A tyrosine on a surface helix, flanked by a proline, a lysine and several alanines, was the landmark of this binding site on a peroxiredoxin from Brevibacteriaceae. A 79-residue minibinder lay against it, using side chains from its β-strands and their connecting loops.

Target sequence: MTVVRLAAGDAAPPFDLDSGQGPRLTLEELERDHSRLLLVFYPFAFSPVCDSELAELAGMQEELAATGTGVAAISTDPKYALAAFAAERDLRFPLLSDFWPHGATAQAYGTFDDSRGTALRGTFLIRQGRLLAAEVGPAGQARDFRAFLAARSPHH

Starting binder sequence: MQIFKFQYGDYVWYVVETGSSKNEEDLEELKKKFPNAEEVFFDEDERAYVLKFRNKKTGKKYYRGKAASFEDLKKIIER

Co-folded model of the target and the binder:
Amino acid sequence: MTVVRLAAGDAAPPFDLDSGQGPRLTLEELERDHSRLLLVFYPFAFSPVCDSELAELAGMQEELAATGTGVAAISTDPKYALAAFAAERDLRFPLLSDFWPHGATAQAYGTFDDSRGTALRGTFLIRQGRLLAAEVGPAGQARDFRAFLAARSPHH
Amino acid sequence: MQIFKFQYGDYVWYVVETGSSKNEEDLEELKKKFPNAEEVFFDEDERAYVLKFRNKKTGKKYYRGKAASFEDLKKIIER
Repeated sequence: MTVVRLAAGDAAPPFDLDSGQGPRLTLEELERDHSRLLLVFYPFAFSPVCDSELAELAGMQEELAATGTGVAAISTDPKYALAAFAAERDLRFPLLSDFWPHGATAQAYGTFDDSRGTALRGTFLIRQGRLLAAEVGPAGQARDFRAFLAARSPHH
Repeated sequence: MQIFKFQYGDYVWYVVETGSSKNEEDLEELKKKFPNAEEVFFDEDERAYVLKFRNKKTGKKYYRGKAASFEDLKKIIER
């Protein structure tokens, strides 16, 4: 019944998720080496829209590093599928598995699609455990990550 | 049951999510039904059964589907 809607200033829900490329990661660990974290939810690996979006993020890594922005992406795929996805697409940022409890992290962030059992296209910018920005978009429409980040420039 | 099939390394992987904790009878049934799987185990963190088959990489990279039973799963894996 209650729909979770997060906004700037809210506490970022914590998590402890398996990653496709390594050990489990917490929100706190992801924030450790960056001034802010771009957290990207997407419906599932290997889909055309997800491919283009994650390739865009991979191509933005120098740009993101220049602003102290880390990246992690979350879907409800099992960690083994995410490992295959990251290897095939040469994705260097963490891909986190919200597989079990299924969709629990996406649900806490208000970006879970109950009807499909997958994440919506939620985009969150986090600093010191609090949201700087939050947007949740429909599953079928690609996001504009540069526009999202431009609204929250560190110099703005 | 949700089924995720993908190719990684020298294996074709199937991850089978049942929504339940580990069931030893189900694990033994899976091992019996798939004697050609190199590994069959339950992953506690994923709450899913994992089957790994060593074979040549052919077919689709990734498949997401559903099965009504382990017998249905066998038909999906063997087609």

All structures and outcomes here were predicted by a structural model and, however plausible, have not been checked by experiment.

In the starting design, the binder's Phe6, Trp13, Asp43 and Val50 surrounded that tyrosine, the target's Tyr80. Binder Phe4 and Val15 covered the target's Pro78 and Phe99, while binder Tyr62 reached the target loop carrying Ala45 and Phe46. Each candidate was made from the incumbent, the best design up to that point, and compared with it.

## Candidate 1: Tyrosine in a loop

With E46Y, computed binding went down. The binder's Glu46 had rested against the target's Pro78, Lys79 and Phe99 and hydrogen-bonded to the Lys79 backbone, although its charge lay close to the like charge of target Asp18. Tyrosine removed that charge, yet the binder could not be placed reliably, perhaps because a rigid ring fitted the space poorly. The starting design remained the incumbent.

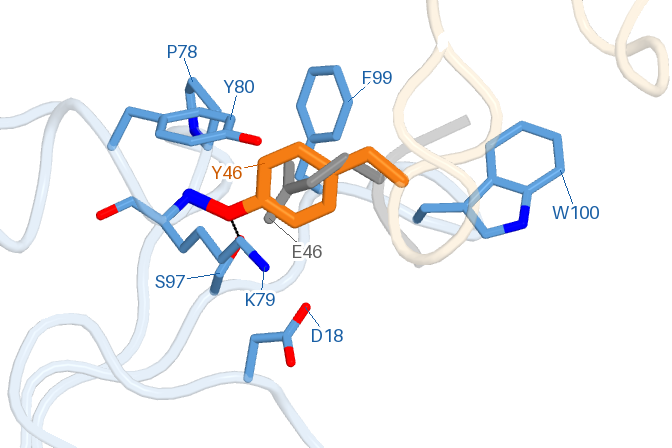
E46Y, with the old side chain in gray, the new one in orange, and target residues including Asp18, Lys79 and Phe99 in blue. Each close-up shows one of several predicted models, with close polar atoms joined by dashes; the text goes by what most predictions agree on, which may be fewer bonds.

## Candidate 2: One extra carbon

V50I was predicted to be harmless, but brought no gain. Val50, on the binder's fourth strand, had touched the target's Tyr80. Isoleucine is similarly branched and nonpolar, which may explain the tolerance, though the pose was too uncertain to show whether the contact survived. Valine was kept.

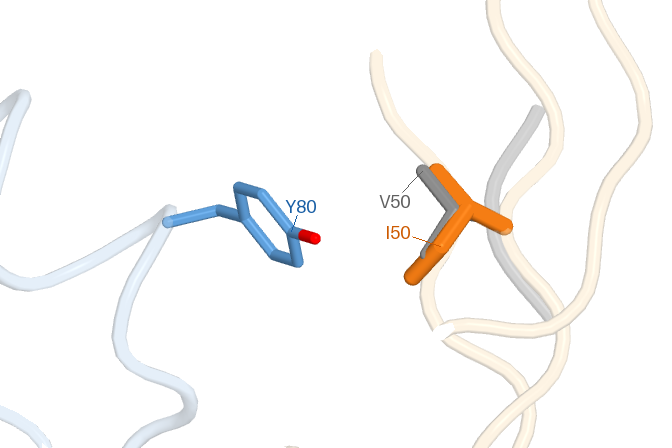
V50I beside the target's Tyr80.

## Candidate 3: Methionine for an acid

The mutation D43M lowered computed binding and was discarded. From the third strand, binder Asp43 had formed a salt bridge with the target's Lys79 and a hydrogen bond to its Tyr80. Methionine has neither the charge nor the oxygen atoms for those bonds, a plausible cause, although no dependable pose emerged to confirm it.

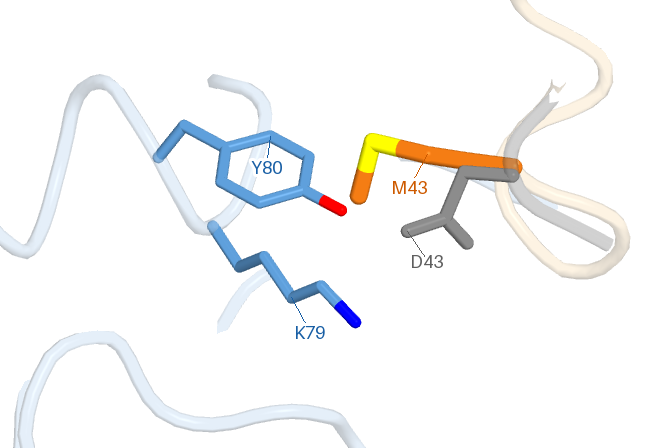
D43M overlaid on the earlier pose, with target Lys79 and Tyr80.

## Candidate 4: A larger ring and a less acidic loop

Together, F6W, D45M and E46S were predicted to be harmful. Phe6, on the binder's first strand, had lain against the target's Tyr80, Ala81 and Ala84, and both binder loop acids had sat near target Asp18. Removing them should have eased repulsion, but serine may have been too short to keep the glutamate's packing, or tryptophan too bulky for the helix face. The new contacts were unresolved, and none of the three was kept.

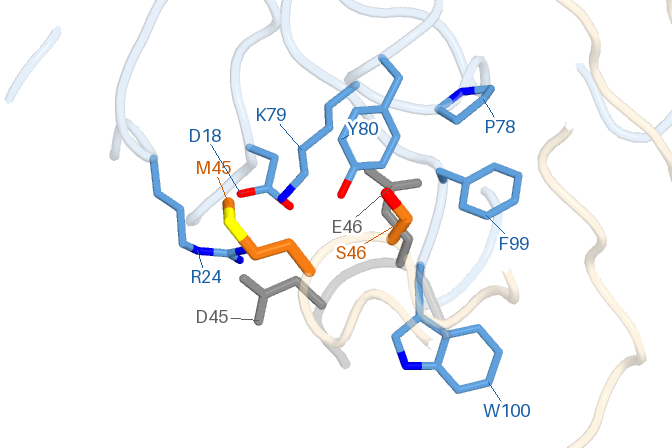
E46S and D45M overlaid on the earlier pose, near target Asp18, Arg24 and Lys79.

## Candidate 5: Three charged positions

Computed binding fell with E17M, K61R and R64I, so the incumbent stood. The binder's Glu17, on strand two, had touched target Phe99, and its Arg64, on strand five, had touched target Phe44. Its loop residue Lys61 had formed a salt bridge with target Glu88. Nonpolar side chains generally suit aromatic neighbours, and arginine preserves lysine's charge, so the old contacts did not explain the loss. The new ones could not be assigned.

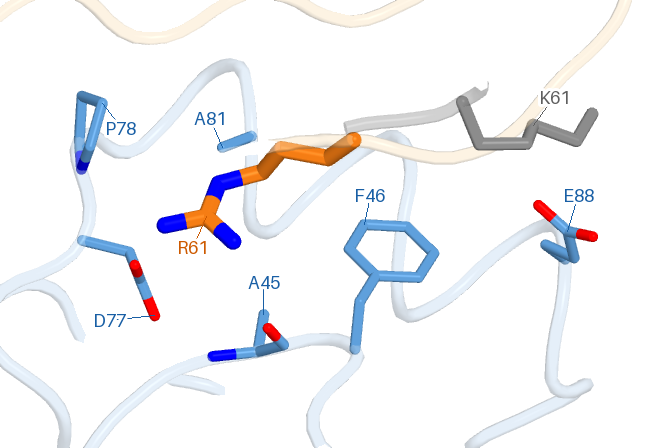
K61R overlaid on the earlier pose, with target residues including Phe46 and Glu88.

## Candidate 6: Polar for polar

The combination of D43E, K61N and R64K also sent computed binding down and was set aside. Glutamate lengthened the binder side chain that had bonded to the target's Lys79 and Tyr80, asparagine removed the charge facing target Glu88, and lysine replaced the arginine against target Phe44. With the binder's placement uncertain, any of these could have been responsible.

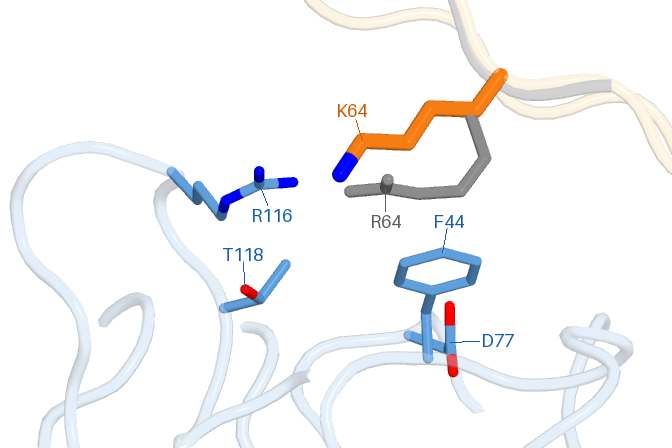
R64K overlaid on the earlier pose, with target Phe44, Asp77, Arg116 and Thr118.

## Candidate 7: Two strands and a loop

Q7L, F41P and E46H were predicted to be harmful as a set and were dropped. The binder's Gln7 and Phe41 had only grazed the target's Ala84 and Tyr80, respectively. Even a peripheral residue can matter to the fold, however: proline lacks a backbone NH and may have disrupted the third strand. Histidine also put a ring where Glu46 had bonded to the backbone of target Lys79. No trustworthy pose was available to separate these possibilities.

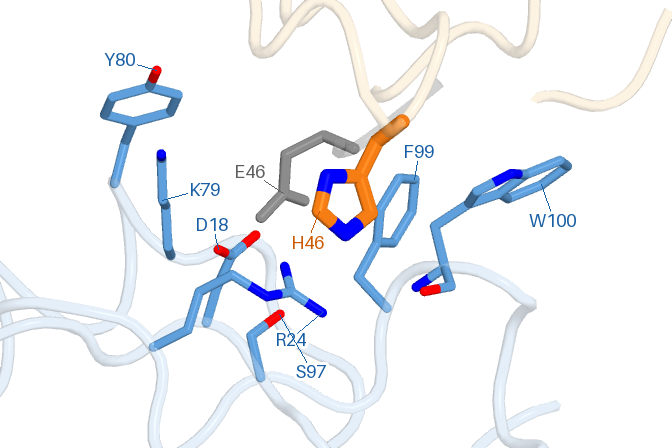
E46H among target residues including Asp18, Lys79, Ser97 and Phe99.

## Candidate 8: Alanine to tryptophan

On its own, A48W drove computed binding down. The binder's Ala48, on the fourth strand, had met the target's Phe99 with just a methyl group. The candidate had no well-defined binding position, and one reasonable inference was that the gap could not hold an indole ring. Alanine stayed.

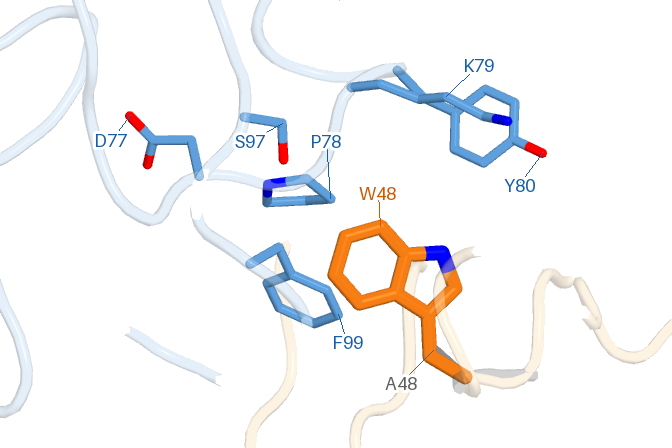
A48W overlaid on the earlier pose, near target Pro78, Lys79 and Phe99.

## Candidate 9: Three nonpolar replacements

When F41L, E46P and Y62F were combined, computed binding dropped, and the incumbent was unchanged. Tyr62, on the binder's fifth strand, had leaned on the target's Ala45 and Phe46 and hydrogen-bonded to its Asp77. Phenylalanine lacks the hydroxyl for such a bond. Proline at 46 may also have reshaped the binder loop beside target Lys79, while Phe41 had little contact to lose. The resulting pose was uncertain, and no single mutation could be blamed.

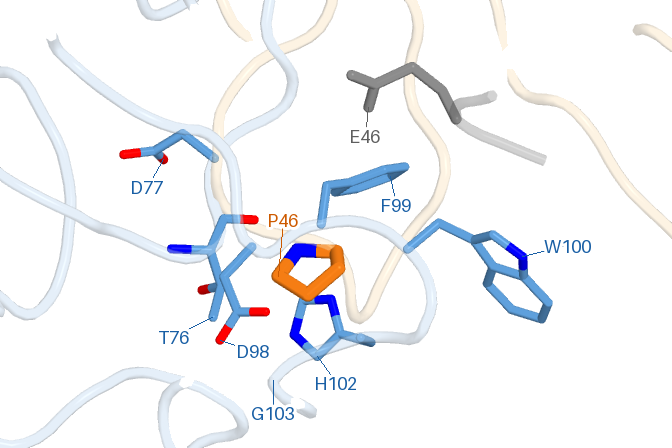
E46P overlaid on the earlier pose, with target residues including Asp77, Phe99 and Trp100.

## Candidate 10: An added hydroxyl

F6Y was predicted to be harmful and was not retained. The binder's Phe6 had faced a largely nonpolar patch formed by the target's Tyr80, Ala81 and Ala84. A hydroxyl there might have lacked room or a hydrogen-bonding partner, though the model offered no firm placement to check.

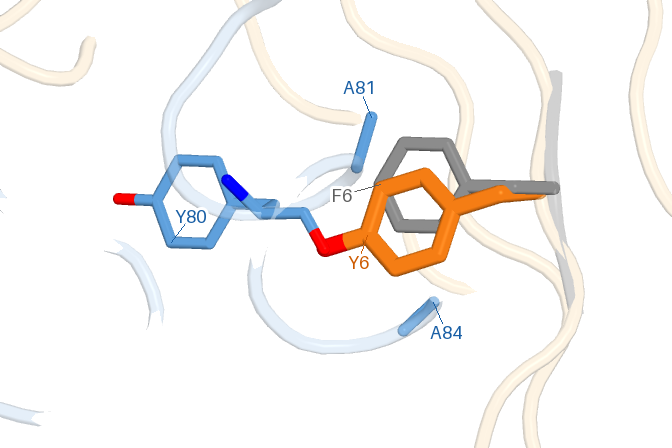
F6Y overlaid on the earlier pose, against target Tyr80, Ala81 and Ala84.

## Candidate 11: Redistributing bulk

A48L, Y62G and R64F together reduced computed binding and went no further. Glycine removed the binder's whole side chain from the target's Ala45, Phe46 and Asp77. Leucine added bulk beside target Phe99, as tryptophan had earlier. Phenylalanine at 64 might have suited target Phe44, but the pose was too doubtful to show such a pairing.

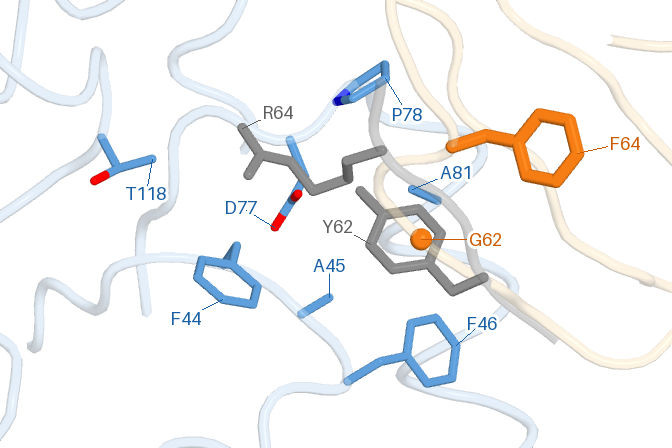
Y62G and R64F with target residues including Phe44, Ala45, Phe46 and Asp77.

## Candidate 12: Same charges, different shapes

For D45E, R47K and K61R, the predicted effect was harmful, leaving the starting design in place. The binder's Asp45 had been near target Asp18, its Arg47 against target Trp100, and its Lys61 paired with target Glu88. Every charge was conserved, so reach or shape presumably mattered, but the new contacts could not be established.

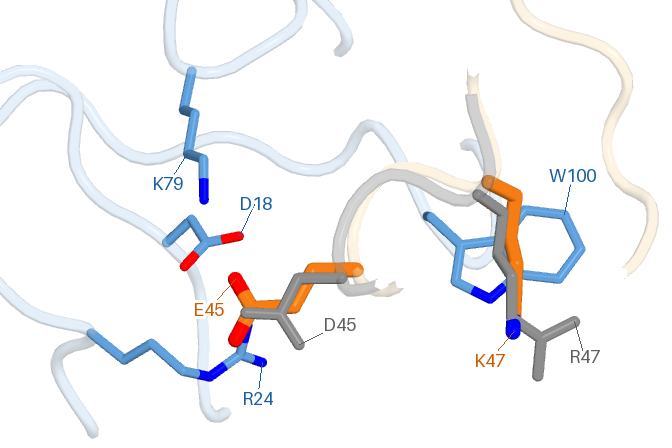
D45E and R47K overlaid on the earlier pose, with target Asp18, Arg24, Lys79 and Trp100.

## Candidate 13: Acid to amide

With E46Q, computed binding went up sharply, and this candidate became the incumbent. The binder's Gln46 kept the glutamate's contacts with the target's Pro78, Lys79 and Phe99, including the hydrogen bond to the Lys79 backbone. In place of a like-charge encounter with target Asp18, it formed hydrogen bonds to both Asp18 and Ser97.

Glutamine has nearly the shape of glutamate, but its neutral amide can donate hydrogen bonds, so it probably turned a repulsion into an attraction without disturbing the fit. E46Y had already suggested that losing the charge was not enough. Elsewhere, binder Tyr62 gained packing against target Asp77, binder Ala48 lost touch with target Phe99, and binder Asp43 came near the like charge of Asp18.

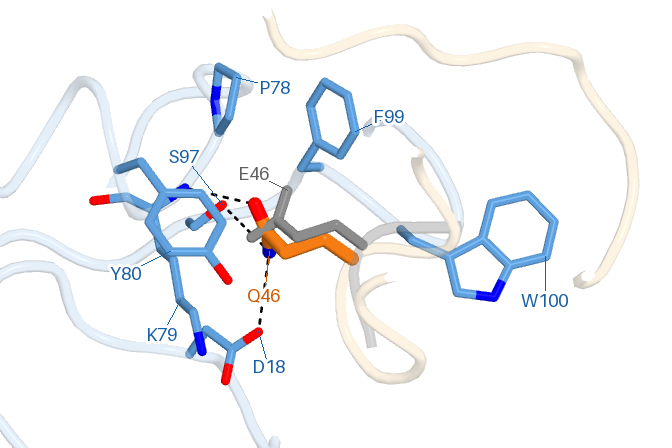
E46Q with target residues including Asp18, Pro78, Lys79, Ser97 and Phe99.

## Candidate 14: A shifted charge and a methionine

Y8M, D45N and Q46E were predicted to be very harmful, and all were rejected. Restoring the binder's Glu46 lost the hydrogen bonds to target Asp18 and Ser97 and brought back the opposing negative charges. Binder Asn45 shed its own repulsion with Asp18 but only brushed the target. On the first strand, Met8 kept the tyrosine's contacts with target Ala83 and Ala84 but not Ala87. Given the previous candidate, the reversal at 46 was probably the main cause.

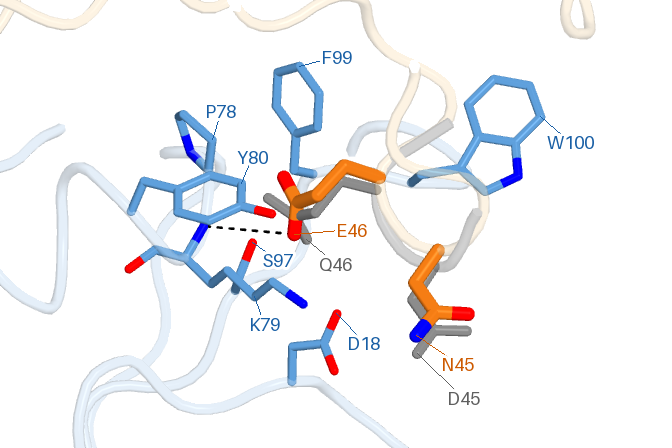
Q46E and D45N near target Asp18, Lys79, Ser97 and Trp100.

## Candidate 15: The first strand and a distant loop

The trio F6I, Y8H and K61P was predicted to be helpful and joined Gln46 in a new incumbent. The binder's Ile6 held the same target partners as the outgoing phenylalanine, Tyr80 and Ala81, while His8 kept target Ala83 and Ala84 but gave up Ala87. Binder Lys61 had no longer made any lasting contact in the previous incumbent, whereas Pro61 rested on the target's Phe46.

Binder Val15 also gained contact with target Tyr80, and binder Asp45 with target Arg24. Proline often sits well against aromatic rings and may have stiffened the loop, but the gain could be credited only to the three mutations together.

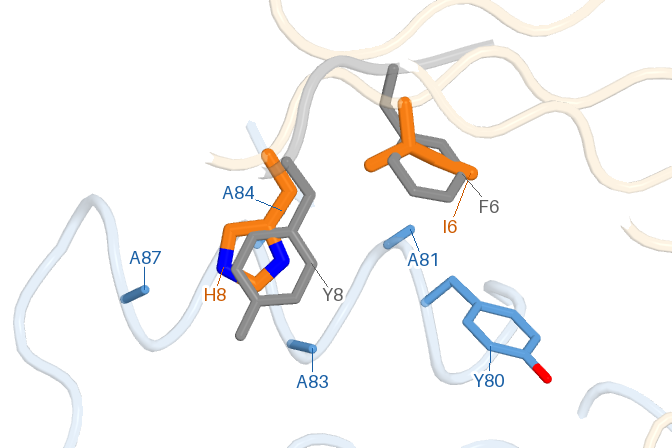
Y8H and F6I along target Tyr80, Ala81, Ala83, Ala84 and Ala87.

## Candidate 16: Three contact positions

Computed binding fell steeply with V15T, Q46R and Y62L, and the incumbent held. Threonine brought a hydroxyl to the binder's second strand, where Val15 had met the target's Pro78 and Tyr80. Arginine offered a charge complementary to target Asp18, but may have been too long to reproduce the glutamine's bonds. Leucine removed the ring that had touched target Ala45, Phe46, Asp77 and Ala81, along with the hydroxyl suited to Asp77. No clear pose showed which change mattered most.

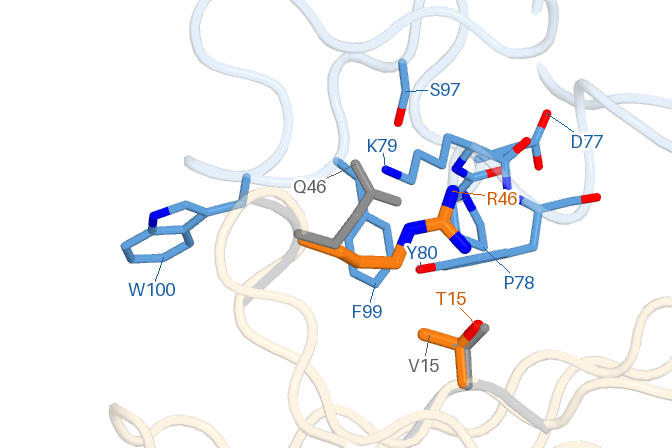
Q46R and V15T overlaid on the earlier pose, near target Pro78, Tyr80, Ser97 and Phe99.

## Candidate 17: Glycine in a loop

S20G left computed binding essentially unchanged. The binder's Ser20 had no consistent partner, and Gly20 merely skimmed the target's Trp100, as might be expected at the rim of an interface. Binder Phe41 lost its packing on target Tyr80 at no evident net cost. The mutation was not carried forward.

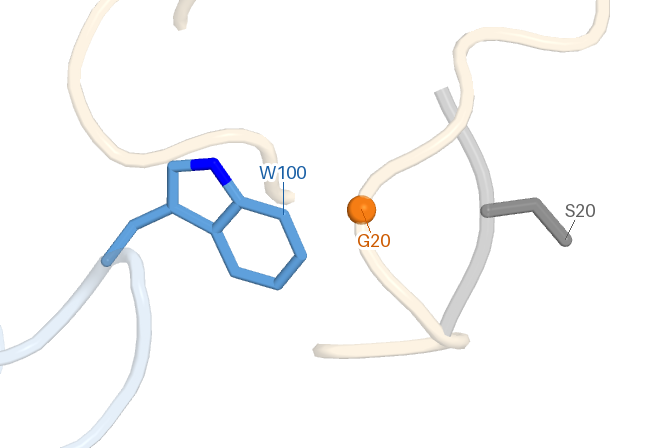
S20G near the target's Trp100.

## The resulting design

The best design overall was candidate 15, carrying F6I, Y8H, E46Q and K61P, with computed binding far above that of the start and a confidently predicted interface.

Final binder sequence: MQIFKIQHGDYVWYVVETGSSKNEEDLEELKKKFPNAEEVFFDEDQRAYVLKFRNKKTGKPYYRGKAASFEDLKKIIER

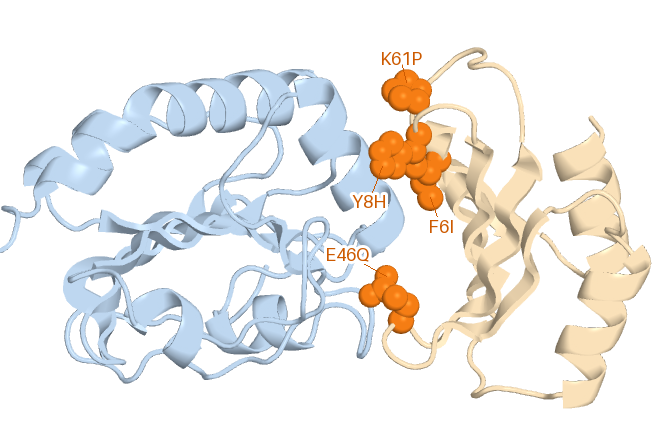
The whole final complex, with the target in pale blue, the binder in pale orange, and the side chains that differ from the start as orange spheres.

## What this target wanted

Above all, the predictions favored glutamine at binder position 46: a neutral, flexible hydrogen-bond donor that reached the target's Asp18 and Ser97 while lying against Pro78, Lys79 and Phe99. It was the only mutation predicted to help on its own.

Around it, the favored design covered the target's Pro78, Tyr80 and Phe99 with nonpolar side chains at binder positions 4, 6, 13, 15, 41 and 50, the last accepting valine or isoleucine. It retained the binder's Asp43 to bond with target Lys79 and Tyr80, and its Tyr62 to span target Phe46 and Asp77. At the edges, binder Asp45 and Lys57 formed salt bridges with target Arg24 and Glu88, respectively. Ile6, His8 and Pro61 were favored as a group.

The predictions argued against glutamate or tyrosine at binder position 46, methionine at 43, tyrosine at 6 and tryptophan at 48. Replacing Tyr62 or putting proline in a strand also looked risky, although both occurred only alongside other mutations.